The starting design is a nanobody against a DUF3791 domain-containing protein from Bacillota.

Target: MHMKQMNRTNPVIMDYYDRKVIEMIMDKYGIPEFEAIDRFLSSQTHEWLEDRECGMYYFNEMAIFEMWEVEMITGDARNAPCLREDAE

Starting design: QVQLVESGGGLVQAGGSLRLSCAASGSISSFNIMGWYRQAPGKERELVAAITSGGATVYADSVKGRFTISRDNAKNTVYLQMNSLKPEDTAVYYCNFRQFLDRGRGTYEDNYWGKGTPVTVSS

The two are predicted to dock like this:
């Protein structure tokens, strides 16, 4: 089996994170729900969360939100922390 | 449209301090990011520090513990306190303002740059 096969995080867990992070984005930045949904679900942070091998579901929703904020600031998705840690 | 007014900078000896300011005015959204990038001669522009309208911050590893970014949202002004300056901090510092807008077909990024503020740190 190729190590590149992506295992998805449990949909119930994803629903929890999606709701919490979107609420935090809306609360902190005052943007409309449809924009918060679009920005989070299309983000690299969300992609890593959905990739079960990254193990990001062990982080609480505040940590995921903070990672999303860093992504918005830097725009840099190269060498994702979970991928580098896994590679070692 | 957004206008940026930069102030601060100059010449300082190593170990000294400087404070940069950048004020944004115009059509400013509730979700925006302000900060500084710098460019030394012969080098690419690099992020120094940035702060969101919500207070989230990022610092370059080379300035952590020495530089502090803060903002006053009432004035849409960002400040960079630069302490323990080193000769390698010598560069032109550019204020950057970004905001994200929805135009009905998707979102796009407004991106504005200041004219740049020279900082020279002598040994």
């Amino acid at each position: 089996m190729h190590m590149k096969q992506m295992n998805r995080t449990n949909p119930v867990i994803m629903d929890y994170y999606d709701r919490k992070v979107i609420e935090m984005i809306m609360d902190k930045y005052g943007i409309p729900e449809f924009e918060a949904i679009d920005r989070f679900l299309s983000s690299q942070t969300h992609e890593w969360l959905e990739d079960r091998e990254c193990g990001m579901y062990y982080f609480n929703e505040m940590a995921i939100f903070e990672m999303w904020e860093v992504e918005m600031i830097t725009g840099d998705a190269r060498n994702a922390p979970c991928l580098r840690e896994d590679a070692e | 449209q957004v206008q940026l007014v930069e102030s601060g900078g100059g010449l300082v000896q190593a170990g000294g301090s400087l404070r940069l300011s950048c004020a944004a005015s115009g059509s400013i959204s509730s979700f925006n990011i302000m900060g500084w990038y710098r460019q030394a001669p012969g080098k690419e522009r690099e992020l120094v520090a940035a702060i969101t309208s919500g207070g989230a911050t990022v610092y370059a590893d080379s300035v952590k513990g020495r530089f502090t970014i803060s903002r006053d949202n009432a004035k849409n002004t960002v400040y960079l306190q630069m302490n323990s300056l080193k000769p390698e901090d010598t560069a032109v510092y550019y204020c950057n303002f970004r905001q994200f807008l929805d135009r009905g077909r998707g979102t796009y990024e407004d991106n504005y740059w200041g004219k740049g503020t020279p900082v020279t740190v002598s040994s």

The binder's CDR1 and CDR2 rest on target Y29 and the helical stretch from W68 to T74, while CDR3 reaches target E35 and R39. Numbering runs sequentially along each chain, not by an antibody scheme. All structures and binding effects here are computed, and only experiments could confirm them. Each step mutates the parent, the best design so far.

## Step 1: CDR1 and CDR2

Binder S30 hydrogen-bonds to the backbone of target Y29, F31 lies against target Y29, W68 and M72, and T57 grazes target I73. Could S30A, F31I and T57V boost affinity?

Prediction: No, they likely reduce it. Alanine loses the hydrogen bond, and isoleucine gains target I31 and R39 but loses W68. Either loss could matter; V57 remains peripheral.

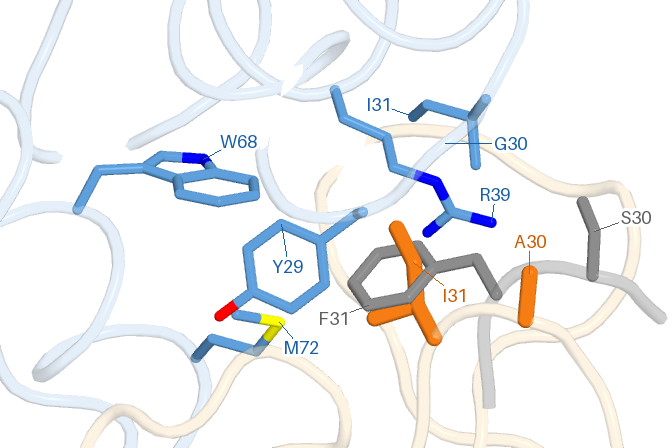
F31I and S30A near target Y29, W68 and M72, with old side chains gray, new ones orange and target residues blue. Each close-up shows one of several predicted models, with close polar atoms joined by dashes; some don't hold up in repeat predictions, and the text doesn't count them.

## Step 2: CDR3

Binder F100 rests on target R39, which L101 only brushes. How does the F100L, L101I variant compare with the parent?

Prediction: It binds far more weakly. L100 touches target M72 and bonds to R39 through its backbone, while I101 stays marginal. Leucine may replace a flat ring against arginine poorly.

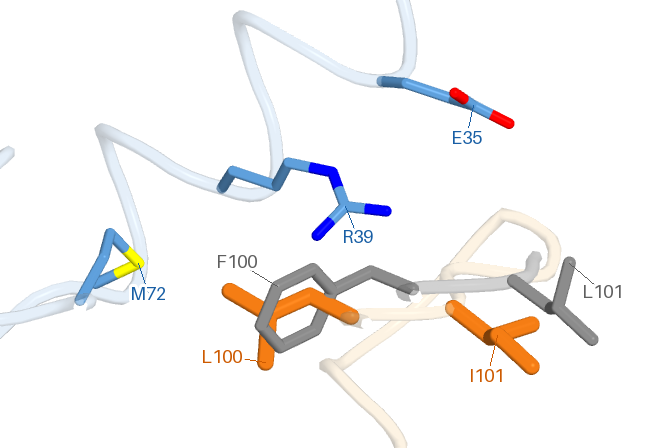
F100L and L101I beside target E35, R39 and M72.

## Step 3: CDR1 and CDR3

Binder I33 contacts target M72 and I73, and R98 hydrogen-bonds to their backbone. Would I33F and R98K tighten or loosen the grip?

Prediction: Loosen it. F33 keeps both contacts, but K98 loses the bonds, suggesting that positive charge cannot substitute for arginine's reach and forked head.

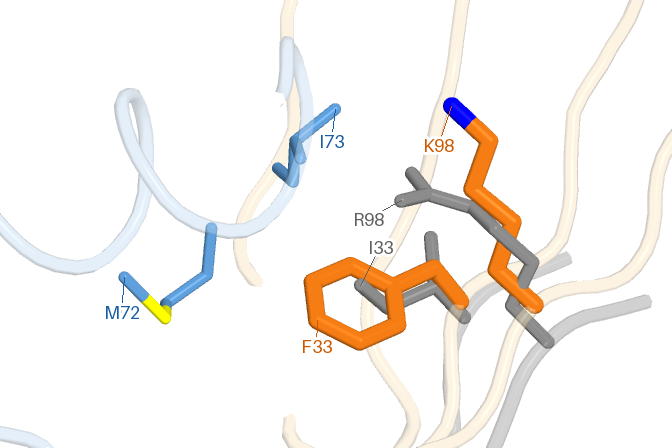
I33F and R98K beside target M72 and I73.

## Step 4: CDR2 and CDR3

Binder V58 covers target V70, I73 and T74. T107 touches target E35 and hydrogen-bonds to R39. Could V58L and T107I strengthen binding?

Prediction: No, they likely weaken it greatly. L58 retains only target I73, and I107, lacking a hydroxyl, only E35. Poorer packing at either site may be responsible.

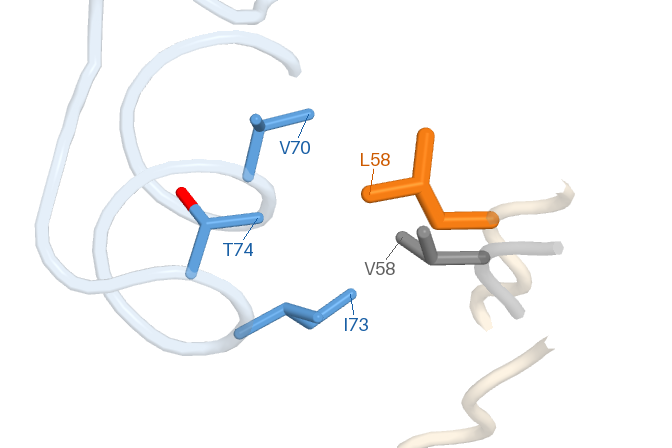
V58L beside target V70, I73 and T74.

## Step 5: CDR1 and CDR2

Binder F31 sits among target Y29, W68 and M72, while G54 skims target K28 and Y29. How does the F31M, G54D variant fare?

Prediction: It binds much more weakly than the parent. No reliable pose emerges, so the contacts cannot show whether losing the ring or the glycine matters more.

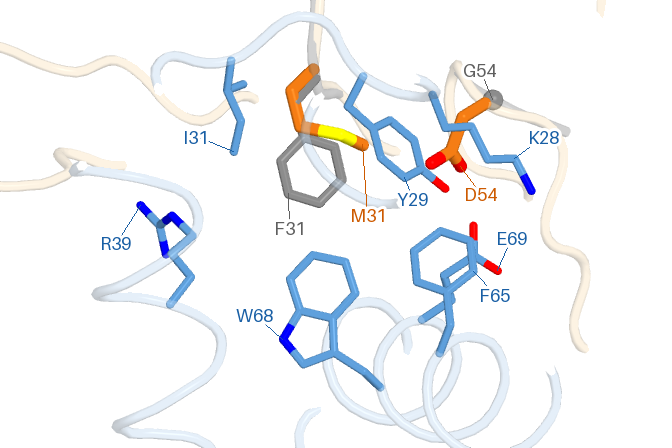
F31M and G54D laid onto the parent's pose, near target K28, Y29 and W68.

## Step 6: CDR1 and CDR2

Binder I33 meets target M72 and I73, and G54 lies at the edge of target K28 and Y29. Would I33T and G54S tighten or loosen the hold?

Prediction: Loosen it greatly, with the placement uncertain. Threonine may be too polar for this greasy patch, or the loop may need glycine's flexibility.

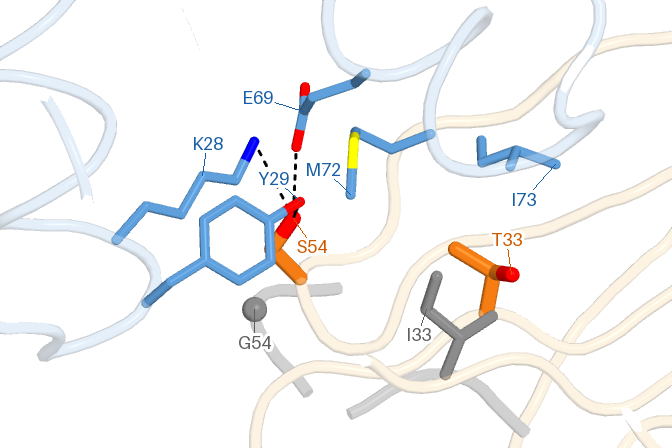
I33T and G54S near target K28, Y29, M72 and I73.

## Step 7: CDR2 and CDR3

Binder A56 touches target E69, and D102 sits near the similarly charged target E35. Could A56L and D102S raise affinity?

Prediction: Yes, they likely raise it. L56 stays against E69, while S102 hydrogen-bonds to E35 and touches target F34. Trading repulsion for a hydrogen bond is a plausible reason, though leucine may contribute. Both mutations enter the parent.

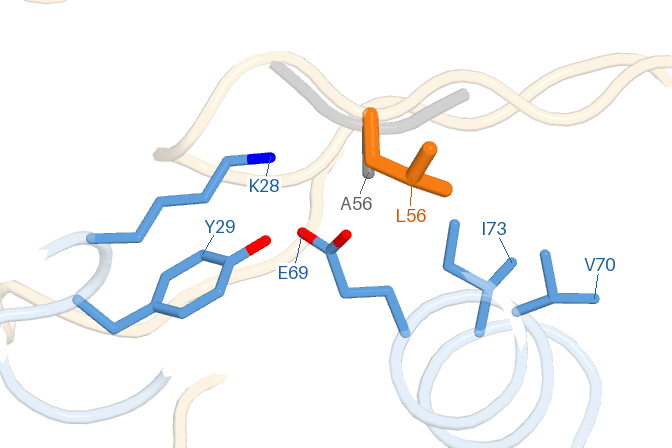
A56L near target E69, V70 and I73.

## Step 8: CDR2 and CDR3

Binder G54 skims target K28 and Y29, and S102 engages target F34 and E35. How does the G54M, S102K variant compare?

Prediction: It binds far more weakly than the parent and has no dependable pose. Lysine could in principle pair with E35, but either long side chain may fit badly.

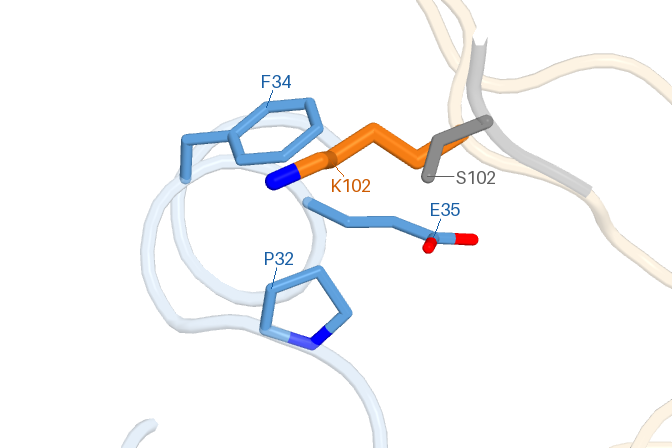
S102K laid onto the parent's pose, beside target P32, F34 and E35.

## Step 9: All three loops

Binder F31 nestles among target Y29, I31, W68 and M72, L56 touches target E69, and F100 lies on target R39. Would F31L, L56H and F100E tighten or loosen the grip?

Prediction: Loosen it sharply. The pose is unresolved, leaving the cause unclear. Any attraction between glutamate and R39 apparently fails to offset the other changes, including the lost rings.

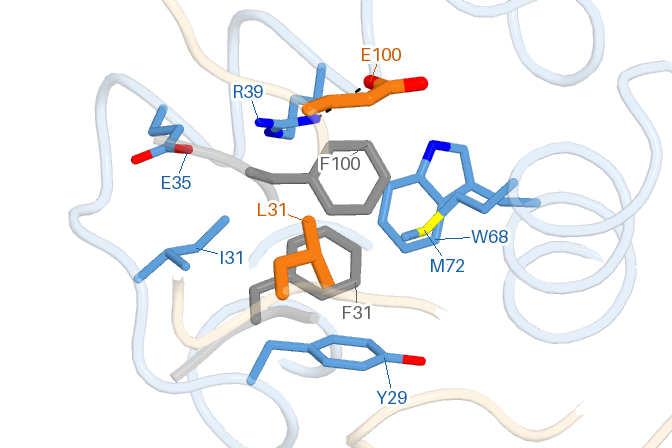
F31L and F100E near target Y29, R39, W68 and M72.

## Step 10: CDR2 and CDR3

Binder T57 has no lasting target contact, and Y108 bonds to target R39 through its backbone. Could T57A and Y108F improve binding?

Prediction: No, it likely stays about level. A57 makes no contact and F108 keeps the backbone bond, so both hydroxyls seem dispensable. The parent stands.

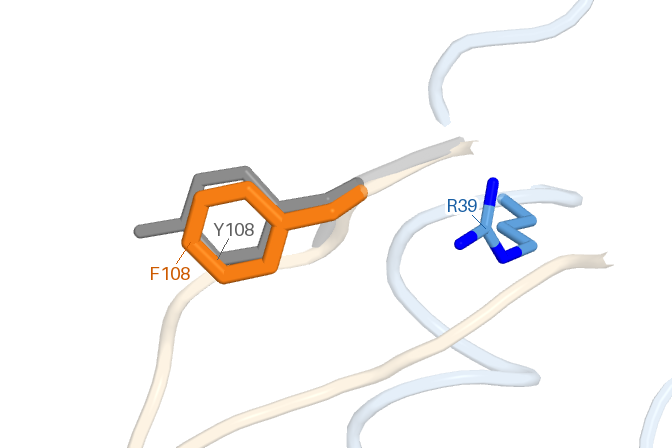
Y108F beside target R39.

## Step 11: CDR2 and CDR3

Binder G54 grazes target K28 and Y29, L56 touches target E69, and S102 hydrogen-bonds to target E35. How does the G54A, L56R, S102L variant fare?

Prediction: It binds far more weakly than the parent. A54 presses on K28 and Y29, and R56 forms salt bridges with target E66 and E69 but approaches positive K28. L102 loses E35, and binder L101 and Y108 lose their bonds to target R39. These CDR3 losses may outweigh the gains.

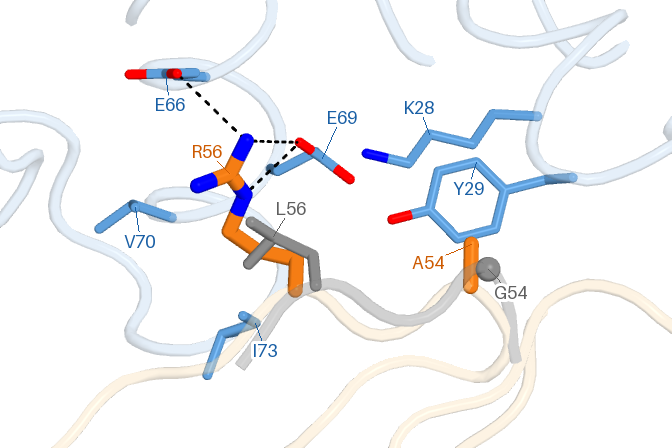
L56R and G54A near target K28, Y29, E66 and E69.

## Step 12: CDR2 and CDR3

Binder T52 hydrogen-bonds to target Y29 and touches target I73, while Q99 makes no steady contact. Would T52S and Q99N tighten or loosen the hold?

Prediction: Tighten it. S52 keeps the bond and releases I73, which binder L56 now touches, and binder V58 regains target T74. The loop may settle better, although N99, still out of contact, could act indirectly. Both mutations are kept.

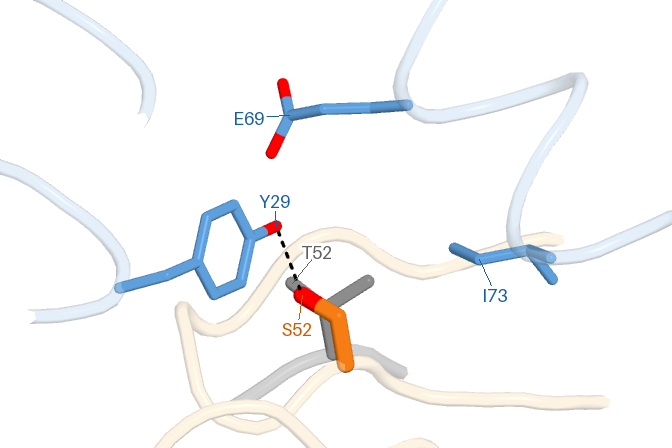
T52S beside target Y29, E69 and I73.

## Step 13: CDR2

Binder S52 bonds to target Y29, and T57 stays clear of the target. Could S52T and T57A boost affinity?

Prediction: No, it likely changes little, and the parent stays. T52 keeps the bond and takes target I73 back from binder L56. Either small hydroxyl seems adequate, so serine alone may not explain the previous gain.

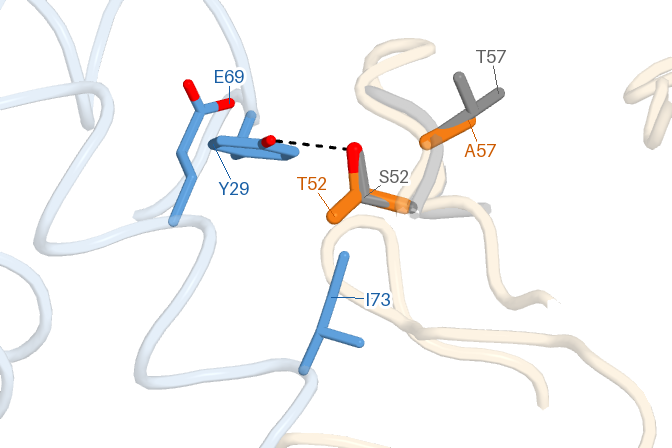
S52T and T57A near target Y29, E69 and I73.

## Step 14: CDR1 and CDR2

Binder F31 contacts target Y29, I31, R39, W68 and M72, and S52 bonds to Y29. How does the F31I, S52T variant compare?

Prediction: It binds much more weakly than the parent. Isoleucine loses R39 and W68, while T52 keeps its bond. Since S52T seemed tolerated in step 13, the missing ring is the likelier cause.

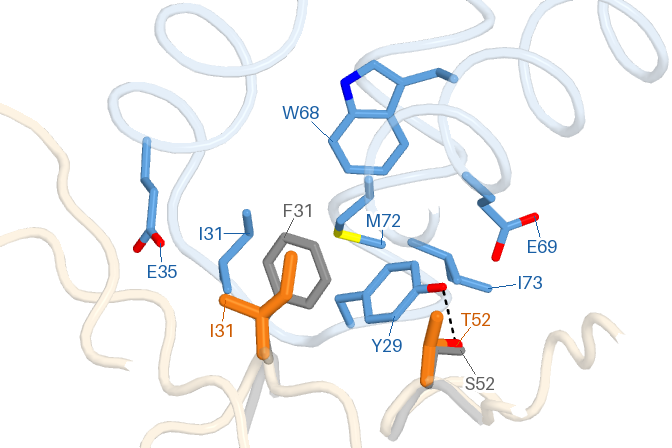
F31I and S52T near target Y29, W68, M72 and I73.

## Step 15: CDR2 and CDR3

Binder L56 rests on target E69, V70 and I73, and R98 bonds to the backbone of target M72 and I73. Would L56R and R98N tighten or loosen the grip?

Prediction: Loosen it. R56 again pairs with target E66 and E69 near K28, but N98 loses contact. Asparagine is probably too short, and the salt bridges apparently do not compensate.

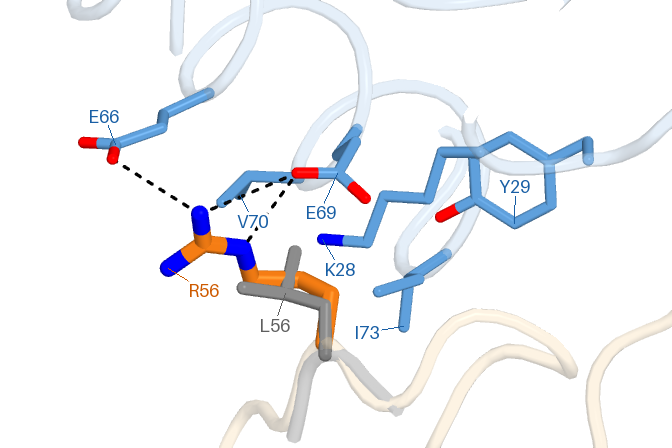
L56R near target K28, E66 and E69.

## Step 16: CDR3

Binder R105 leans on target F34, and the backbone of Y108 bonds to target R39. Could R105I and Y108N strengthen binding?

Prediction: No, they likely weaken it greatly. I105 loses contact and binder T107 leaves target D38, though N108 keeps its bond. The contacts hardly explain so large a drop; the ring at 108 may support the loop.

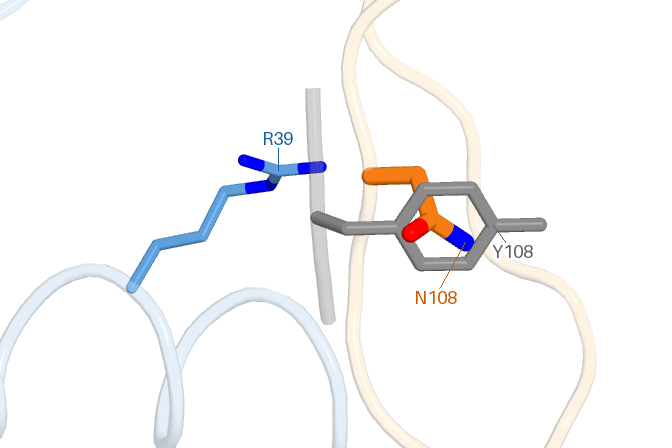
Y108N beside target R39.

## Step 17: CDR2 and CDR3

Binder T57 is out of contact, V58 touches target I73 and T74, and Y108 bonds to target R39. How does the T57A, V58W, Y108F variant fare?

Prediction: It binds more tightly than the parent, and all three mutations are kept. W58 spans target T74 and N79, and binder framework L47 now touches T74. The other two mutations were about neutral together on an earlier parent, pointing to tryptophan's broad surface.

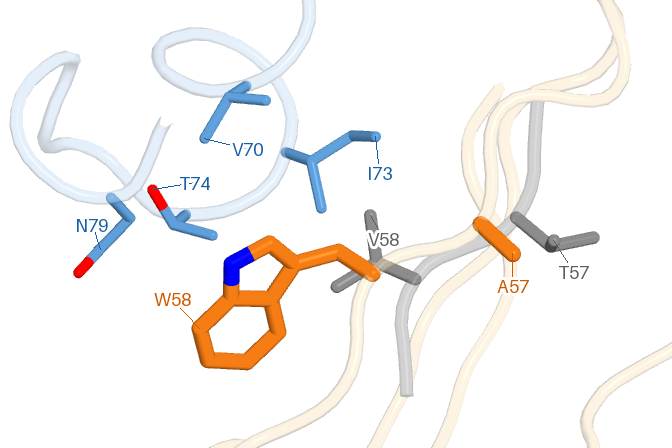
V58W and T57A near target I73, T74 and N79.

## The resulting design

The best design overall carries T52S, A56L, T57A, V58W, Q99N, D102S and Y108F. It is predicted to bind far better than the start, with a confidently modelled interface.

Final design: QVQLVESGGGLVQAGGSLRLSCAASGSISSFNIMGWYRQAPGKERELVAAISSGGLAWYADSVKGRFTISRDNAKNTVYLQMNSLKPEDTAVYYCNFRNFLSRGRGTFEDNYWGKGTPVTVSS

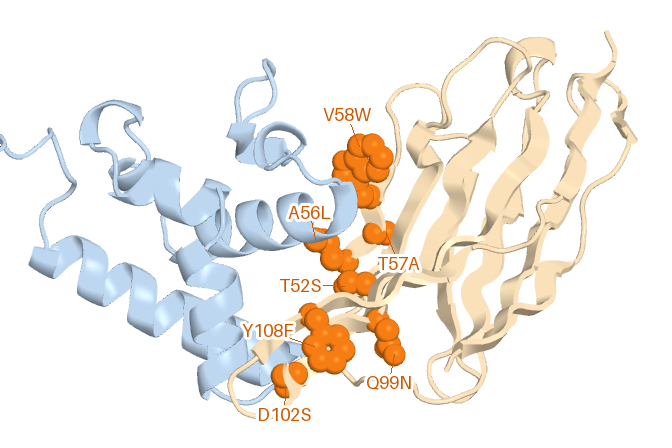
The final complex, with the target pale blue, the binder pale orange and mutated side chains as orange spheres.

## What does this target want?

The predictions favor nonpolar cover around target Y29, W68, M72 and I73, from aromatic F31 and hydrophobic I33 and L56, with W58 extending to target T74 and N79. They favor small hydroxyls at binder 30 and 52 for target Y29, and R98 for the backbone of target M72 and I73. In CDR3, they favor F100 against target R39, uncharged S102 and T107 beside target E35 and D38, and a ring at 108.

They disfavor losing the rings at binder 31 and 100, replacing G54 or R98, and placing an acid or a long side chain at 102. Salt bridges from binder 56 rescued neither variant that had them. Because mutations always came in groups, each single-position preference remains an inference.